# Refining a minibinder against bacterial glutaredoxin

The starting design was a 91-residue helical minibinder that laid its second and fourth helices against a bacterial glutaredoxin, a small redox protein. All structures and binding outcomes here are computed predictions, with no measured affinities behind them.

Target sequence: MKKVTVYTMNCCPYCTAAKKLLQQKGLTFEEVLVAEDDDATWKRLEKETGFKSMPQIFIGEKFVGGYTELARLDQSGELDELVK

Starting binder sequence: QRLEELREKAERVAEAAIREALREGLSEEEAFAYGLAYAANVFIAAGLAEFHEEFRRREEEEYGGYEEYMRIVEREAMRVARKVVRRIRRR

Predicted structure:
């Protein structure tokens, strides 16, 4: 199983929703909580992914997006394939 | 018209999810997240089936297709979930 990593921030409902989706699927994941003033991490993520918001979700080294992208992958069955 | 029907469905699904989560003893924050996810899933499921067919037929005539739809889903689901929570709190 590939490692799932979820970058999150405080006061982030979609971060909570993403974690709940993964938990409900029985998928383990690593949460990386990014402080609002951790400018280096925010800058690195934006350069790498093009996203400025949280959550930012990786399966292995592949960026898959935020909550809505994760949910779509789940509904289509692609999430199960990506984590294999 | 289709959007209004989806909003009404999303509201019903989100309200049911939030009330069930609260009944089970989850925090308001956790209940909100469930309602948000369920509302978003309504929009995603509708768009997944319809967008794949529409996208192929139209050959991406408009910029911002699928990615823009996902941002719209994100905003609409948040609006729905917030509306439902405000309604529940007034009671």
């Amino acid at each position: 199983m590939k490692k799932v990593t979820v970058y999150t921030m405080n006061c982030c409902p979609y971060c909570t929703a993403a974690k709940k989706l993964l938990q409900q699927k029985g998928l383990t994941f690593e949460e990386v909580l990014v402080a609002e003033d951790d400018d280096a991490t925010w800058k690195r993520l934006e350069k790498e992914t093009g996203f400025k918001s949280m959550p930012q979700i990786f399966i292995g080294e592949k960026f898959v997006g935020g909550y809505t992208e994760l949910a779509r992958l789940d509904q289509s069955g692609e999430l199960d394939e990506l984590v294999k | 018209q289709r959007l209004e029907e989806l909003r009404e469905k999303a509201e019903r699904v989100a309200e049911a999810a939030i009330r069930e989560a609260l009944r089970e003893g989850l925090s308001e924050e956790e209940a909100f997240a469930y309602g948000l996810a369920y509302a978003a899933n309504v929009f995603i499921a509708a768009g997944l089936a319809e967008f794949h067919e529409e996208f192929r037929r139209r050959e991406e005539e408009e910029y911002g297709g699928y990615e823009e739809y996902m941002r719209i889903v994100e905003r609409e689901a948040m609006r729905v979930a917030r509306k439902v929570v405000r309604r529940i709190r007034r009671r």

On binder helix 2, Phe32, Ala33 and Leu36 covered a patch formed by the target's Pro13, Tyr14 and Thr16, while binder Glu30 and Tyr34 met target Lys20. Farther along that helix, Ala37, Asn41, Ile44 and Leu48 faced the target's Tyr67, Thr68, Arg72 and Gln75. Helix 4 added Tyr66, Met70, Arg71, Glu74 and Met78, running from target Arg72 back to Pro13. In each round, a script made replacements in the parent, meaning the best design so far.

Round 1. Ala33→Glu ranked far lower than the parent. The alanine had rested against target Thr16, and the variant could not be placed on the target with confidence. A site that suited a methyl group probably had little room for a long, charged side chain that prefers water.

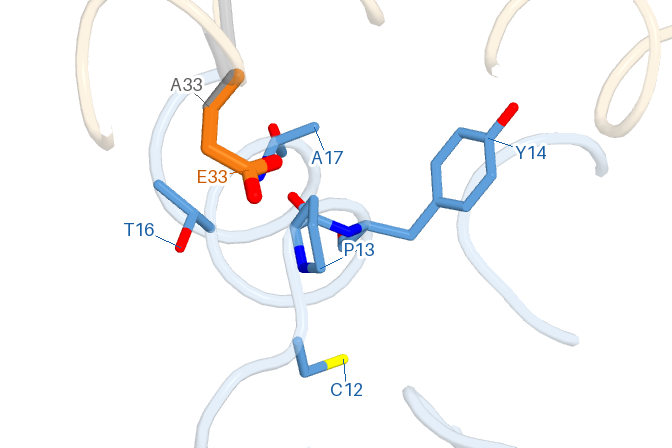
Ala33→Glu overlaid on the parent's pose, with the old side chain in gray, the new one in orange, and target residues including Pro13 and Thr16 in blue. Throughout, dashed lines are the polar contacts of just the one model drawn; the text counts only contacts that most of the models share.

Round 2. Asn41→Gln + Tyr66→Gln + Glu74→Trp was predicted to bind far worse, and no reliable complex emerged. All three original residues had made hydrogen bonds: Asn41 to target Tyr67 and Gln75, Tyr66 to target Arg72, and Glu74, through a backbone bond, to target Tyr14. Such bonds depend on reach and angle, so any of the replacements could have been responsible.

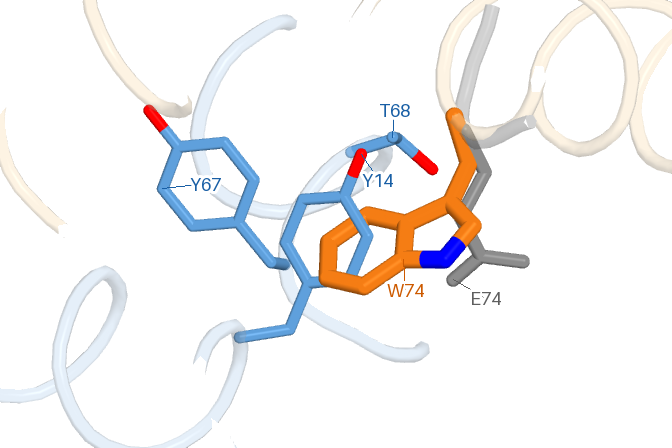
Glu74→Trp on the parent's pose, beside target Tyr14, Tyr67 and Thr68.

Round 3. With Ala45→Val, the design ranked much lower. Ala45, on helix 2, had only grazed target Gln75, yet the variant's placement became uncertain. So light a contact explains little, though valine branches close to the backbone and may have crowded its neighbors or suited the helix less well.

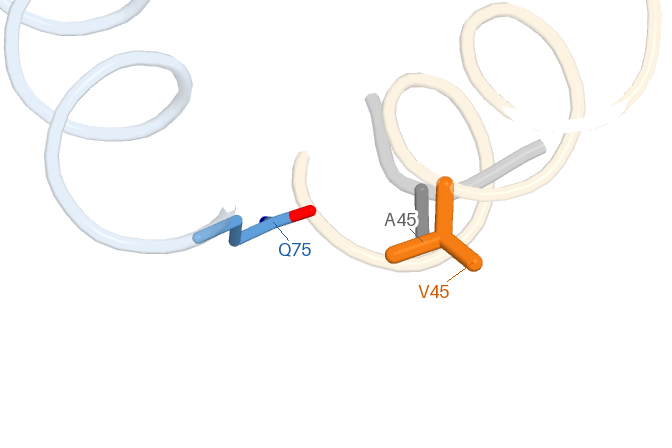
Ala45→Val on the parent's pose, next to target Gln75.

Round 4. Glu30→Pro + Ala45→Val + Glu74→Gln also ranked far lower, without a dependable binding pose. Proline removed the charge that had paired with target Lys20 and may have disturbed helix 2. Glutamine neutralized a side chain lying against target Tyr14 and Thr68. Since the valine had been very costly by itself, the effects of the other two remained unknown.

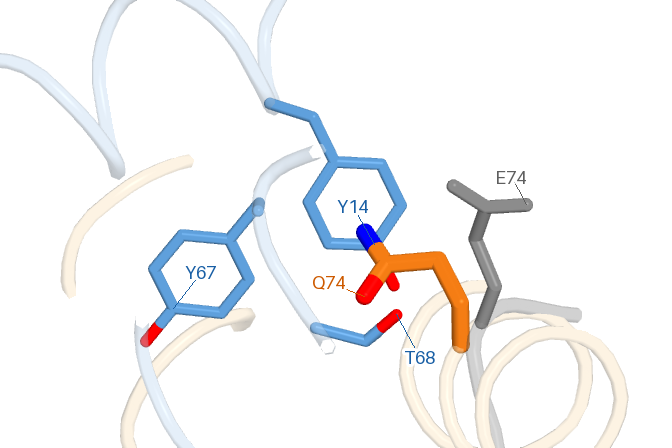
Glu74→Gln superimposed on the parent's pose, with target Tyr14, Tyr67 and Thr68.

Round 5. Leu48→Ile was predicted to bind much worse. The leucine had leaned on target Arg72 from helix 2, whereas the isoleucine variant found no convincing fit. These side chains are equal in size and similarly oily, which suggests that the position of the branch mattered.

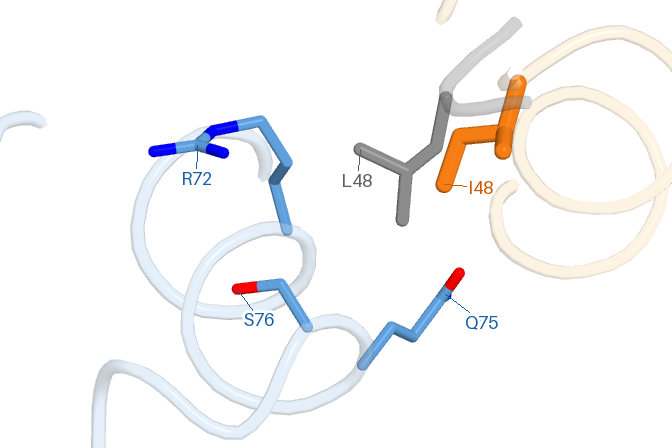
Leu48→Ile on the parent's pose, near target Arg72, Gln75 and Ser76.

Round 6. Leu26→Tyr + Tyr34→Phe + Val73→Leu ranked higher and became the parent. Phe34 lay against target Lys20 as the tyrosine had, so that contact did not need the hydroxyl. In a binder loop, Tyr26 brushed the same lysine, where leucine had made no lasting contact. Leu73 kept valine's faint touch on target Tyr14 but not on Thr68. Binder Glu30 lost its salt bridge to Lys20. Aromatic rings may have suited the lysine's hydrocarbon stem, but no single replacement could be credited.

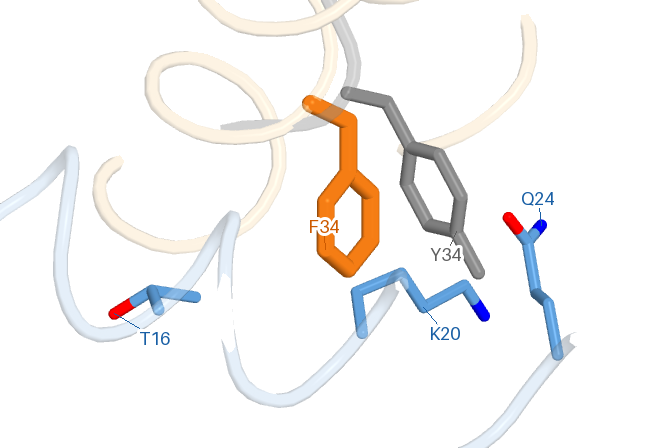
Tyr34→Phe with target Thr16, Lys20 and Gln24.

Round 7. Glu74→Asp ranked far below the new parent. Aspartate still touched and hydrogen-bonded to target Tyr14, but gave up glutamate's packing and hydrogen bond with target Thr68. Binder Arg71 also lost its hydrogen bond to Thr68 and its salt bridge to target Glu69, and binder Tyr66 stopped packing against target Arg72. Being one carbon shorter apparently loosened helix 4's hold, outweighing any relief from no longer sitting near the negative charge of Glu69.

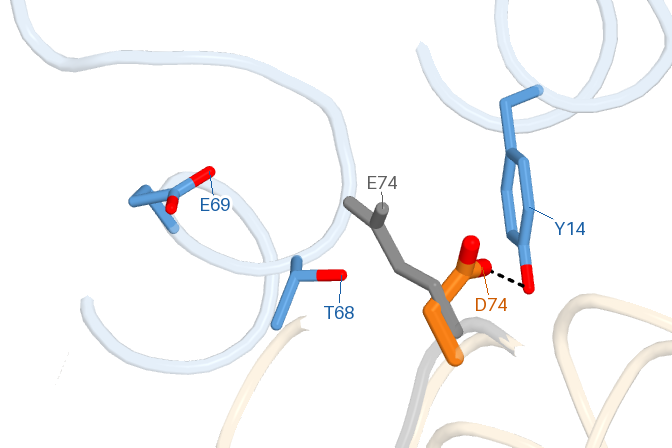
Glu74→Asp with target Tyr14, Thr68 and Glu69.

Round 8. For Ala33→Leu + Met78→Leu, predicted binding was far worse. In the parent, Ala33 nestled against target Pro13 and Thr16, and Met78 against target Tyr14; the variant had no trustworthy pose. Crowding at position 33 would fit both this result and the earlier glutamate, although losing the flexible methionine may have contributed.

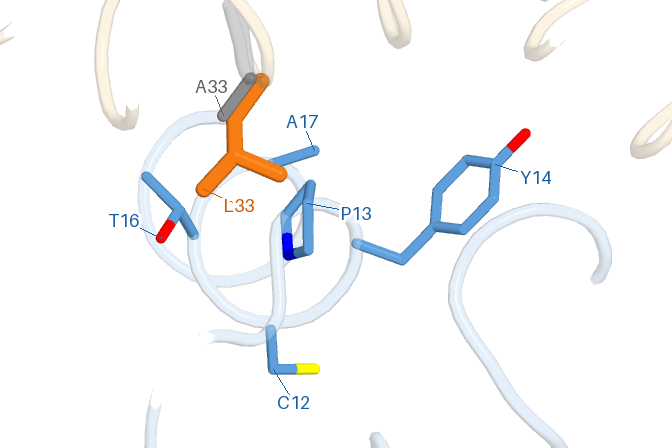
Ala33→Leu on the parent's pose, among target residues including Pro13, Tyr14 and Thr16.

Round 9. Ala33→Leu + Ile44→Arg + Glu74→Tyr ranked much lower, and its position on the target was unresolved. Besides enlarging position 33 again, it put a positive charge where Ile44 had fitted against target Thr68, Arg72 and Gln75, and a bulky ring where Glu74 had met target Tyr14 and Thr68. Both crowding and repulsion from Arg72 were plausible causes.

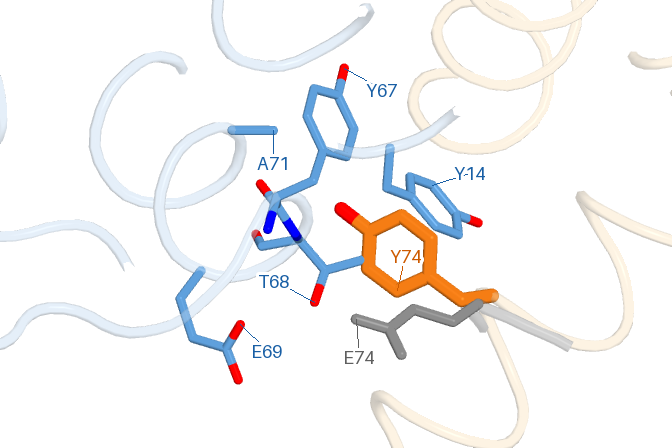
Glu74→Tyr overlaid on the parent's pose, with target residues including Tyr14, Thr68 and Glu69.

Round 10. Arg58→Glu was predicted to bind better and was carried forward. Neither side chain made steady contact with the target from this position on helix 3. Elsewhere, binder Ala40 gained a contact with target Tyr67. Reversing the charge may have altered how the helices settled together, but any such effect was indirect.

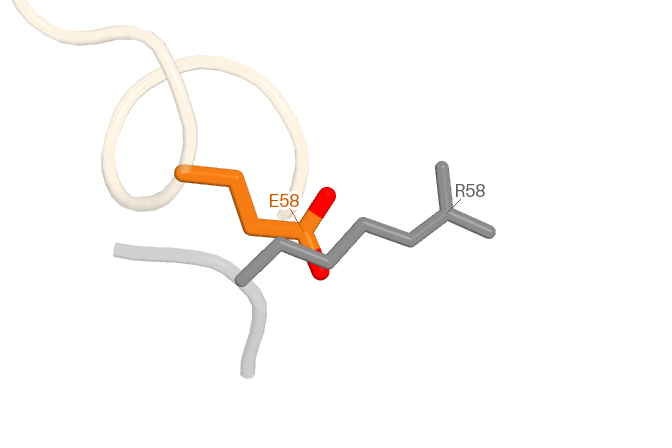
Arg58→Glu, with the previous binder laid onto the new pose and no target residue near enough to draw.

Round 11. Leu22→Arg + Glu59→Tyr fell far below the parent in rank. These positions, on helices 1 and 3, had not engaged the target, yet the variant could not be confidently placed. The contacts offer no explanation; a disturbance of the binder's own fold is one possibility.

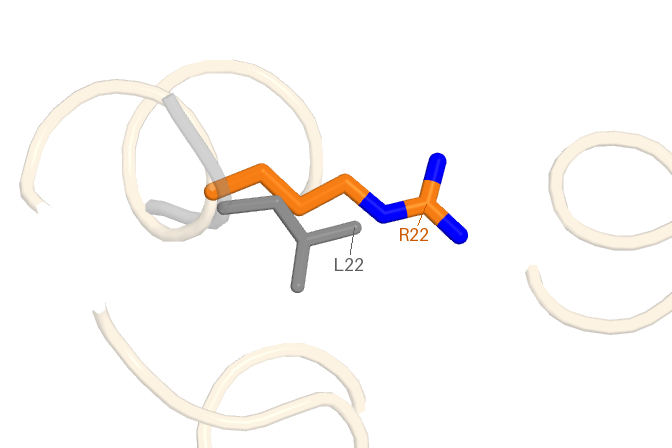
Leu22→Arg on the parent's pose, with no target residue within drawing range.

Round 12. Glu68→Asp + Arg91→Gln ranked higher, making this variant the parent. Binder position 68 lay on helix 4 and position 91 at the chain's end, and neither held a steady target contact before or after. The interface contacts did not account for the gain or show which replacement mattered.

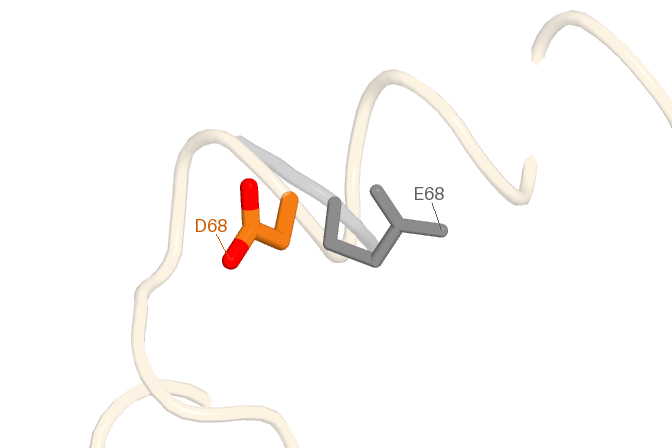
The binder's Glu68→Asp, with no target residue close enough to show.

Round 13. Leu48→Lys + Glu67→Asn + Arg71→Tyr was predicted to bind far worse. Binder Arg71 had done three jobs, resting against target Phe51, hydrogen-bonding to Thr68 and forming a salt bridge with Glu69. Tyrosine did none of them. Lys48 lost leucine's light touch on target Arg72 and Gln75, while binder position 67 stayed out of contact. Losing the arginine seemed the likeliest cause, though it was not tested alone.

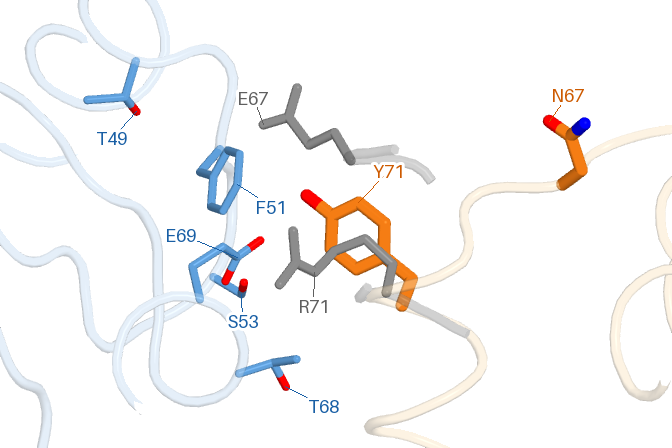
Arg71→Tyr and Glu67→Asn, with target residues including Phe51, Thr68 and Glu69.

Round 14. Met70→Asp + Glu74→Tyr ranked much lower and yielded no reliable complex. Met70 had stretched across target Thr68, Glu69 and Arg72. A short aspartate would probably cover less of that surface and bring a like charge toward Glu69. The tyrosine may also have upset the fit that Glu74 had with target Tyr14 and Thr68.

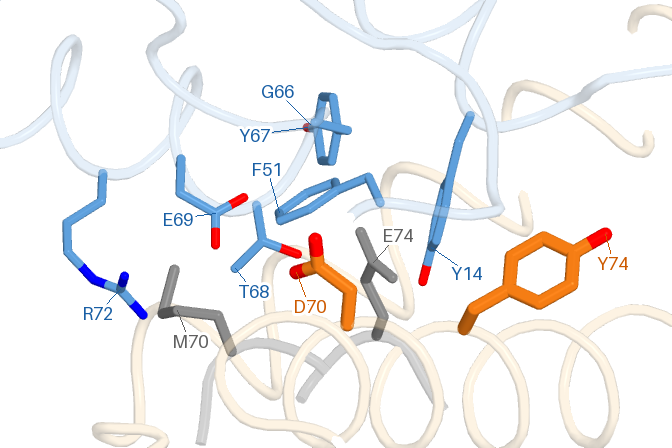
Glu74→Tyr and Met70→Asp, with target residues including Tyr14, Thr68, Glu69 and Arg72.

Round 15. With Tyr66→Lys + Ala77→Gln, the binder was predicted to bind much worse, and its pose was left in doubt. Tyr66 had both pressed against and hydrogen-bonded to target Arg72, which a lysine would be expected to repel. Ala77 had just skimmed target Tyr14, and glutamine may have been too large there.

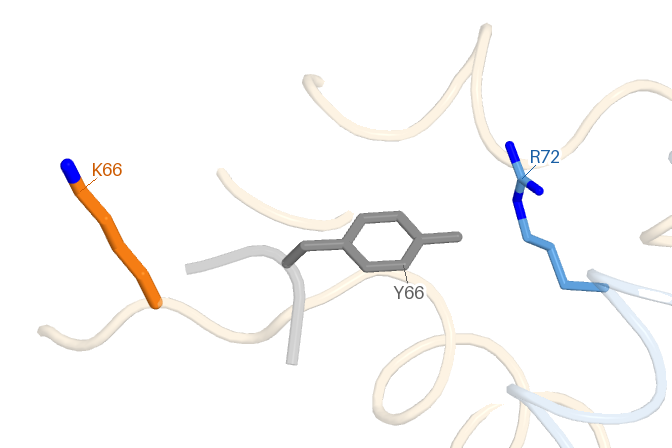
Tyr66→Lys on the parent's pose, beside target Arg72.

Round 16. Ile44→Thr + Met70→Glu ranked far lower, with no well-defined placement. Both original side chains had lain against target Thr68 and Arg72, one from each binding helix. Making them polar probably stripped away a shared hydrophobic contact, and the glutamate may also have been repelled by target Glu69.

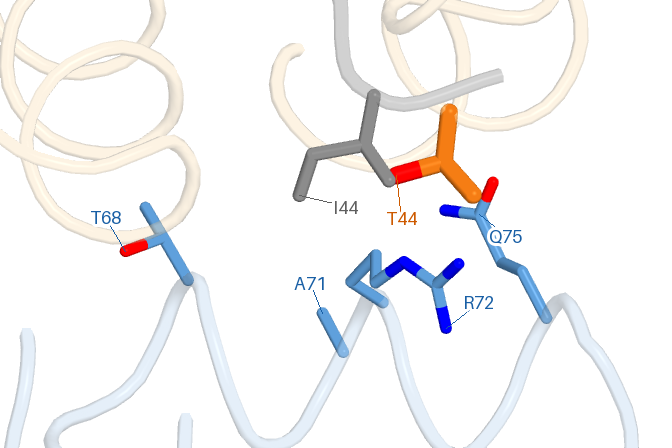
Ile44→Thr on the parent's pose, with target Thr68, Ala71, Arg72 and Gln75.

The best design overall came from round 12 and carried Leu26→Tyr + Tyr34→Phe + Arg58→Glu + Glu68→Asp + Val73→Leu + Arg91→Gln. It ranked far higher than the starting design, and its interface was predicted with confidence.

Final binder sequence: QRLEELREKAERVAEAAIREALREGYSEEEAFAFGLAYAANVFIAAGLAEFHEEFRREEEEEYGGYEDYMRILEREAMRVARKVVRRIRRQ

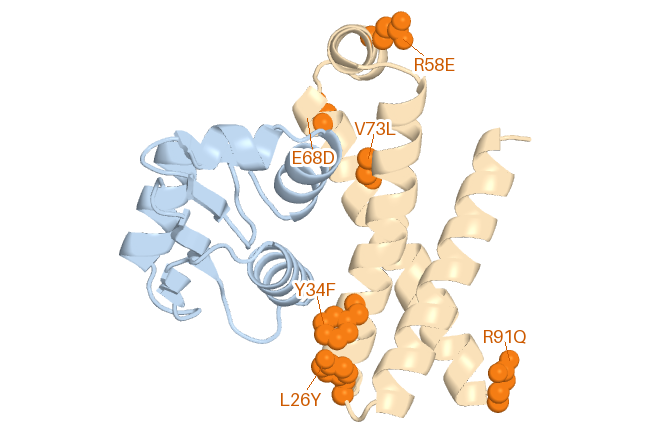
The final complex, with the target in pale blue, the binder in pale orange, and side chains that differ from the start as orange spheres.

For this target, the predictions favored a largely hydrophobic face on binder helix 2. Phe32, Ala33 and Leu36 covered the patch around target Pro13, and a ring at position 34 lay against target Lys20. The small Ala37 and Ala40 met target Tyr67, to which binder Asn41 made a hydrogen bond. Binder Ile44 fitted against target Thr68, Arg72 and Gln75, and Ala45 made a backbone hydrogen bond with that glutamine.

On helix 4, they favored side chains with reach: Tyr66 against target Arg72, Met70 across target Thr68 and Arg72, a positive Arg71 paired with target Glu69, a full-length Glu74 spanning target Tyr14 and Thr68, and Met78 against Tyr14. Among these, only position 74 was varied alone.

The clearest things to avoid, each tested singly, were glutamate at binder position 33, valine at 45, isoleucine at 48 and aspartate at 74. Combined replacements also argued, less firmly, against bulk at 33, aromatic rings at 71 or 74, and polar or charged substitutes at 44, 66 and 70. The predicted gains came from keeping the central contact residues while changing the rim near target Lys20 and positions outside the interface.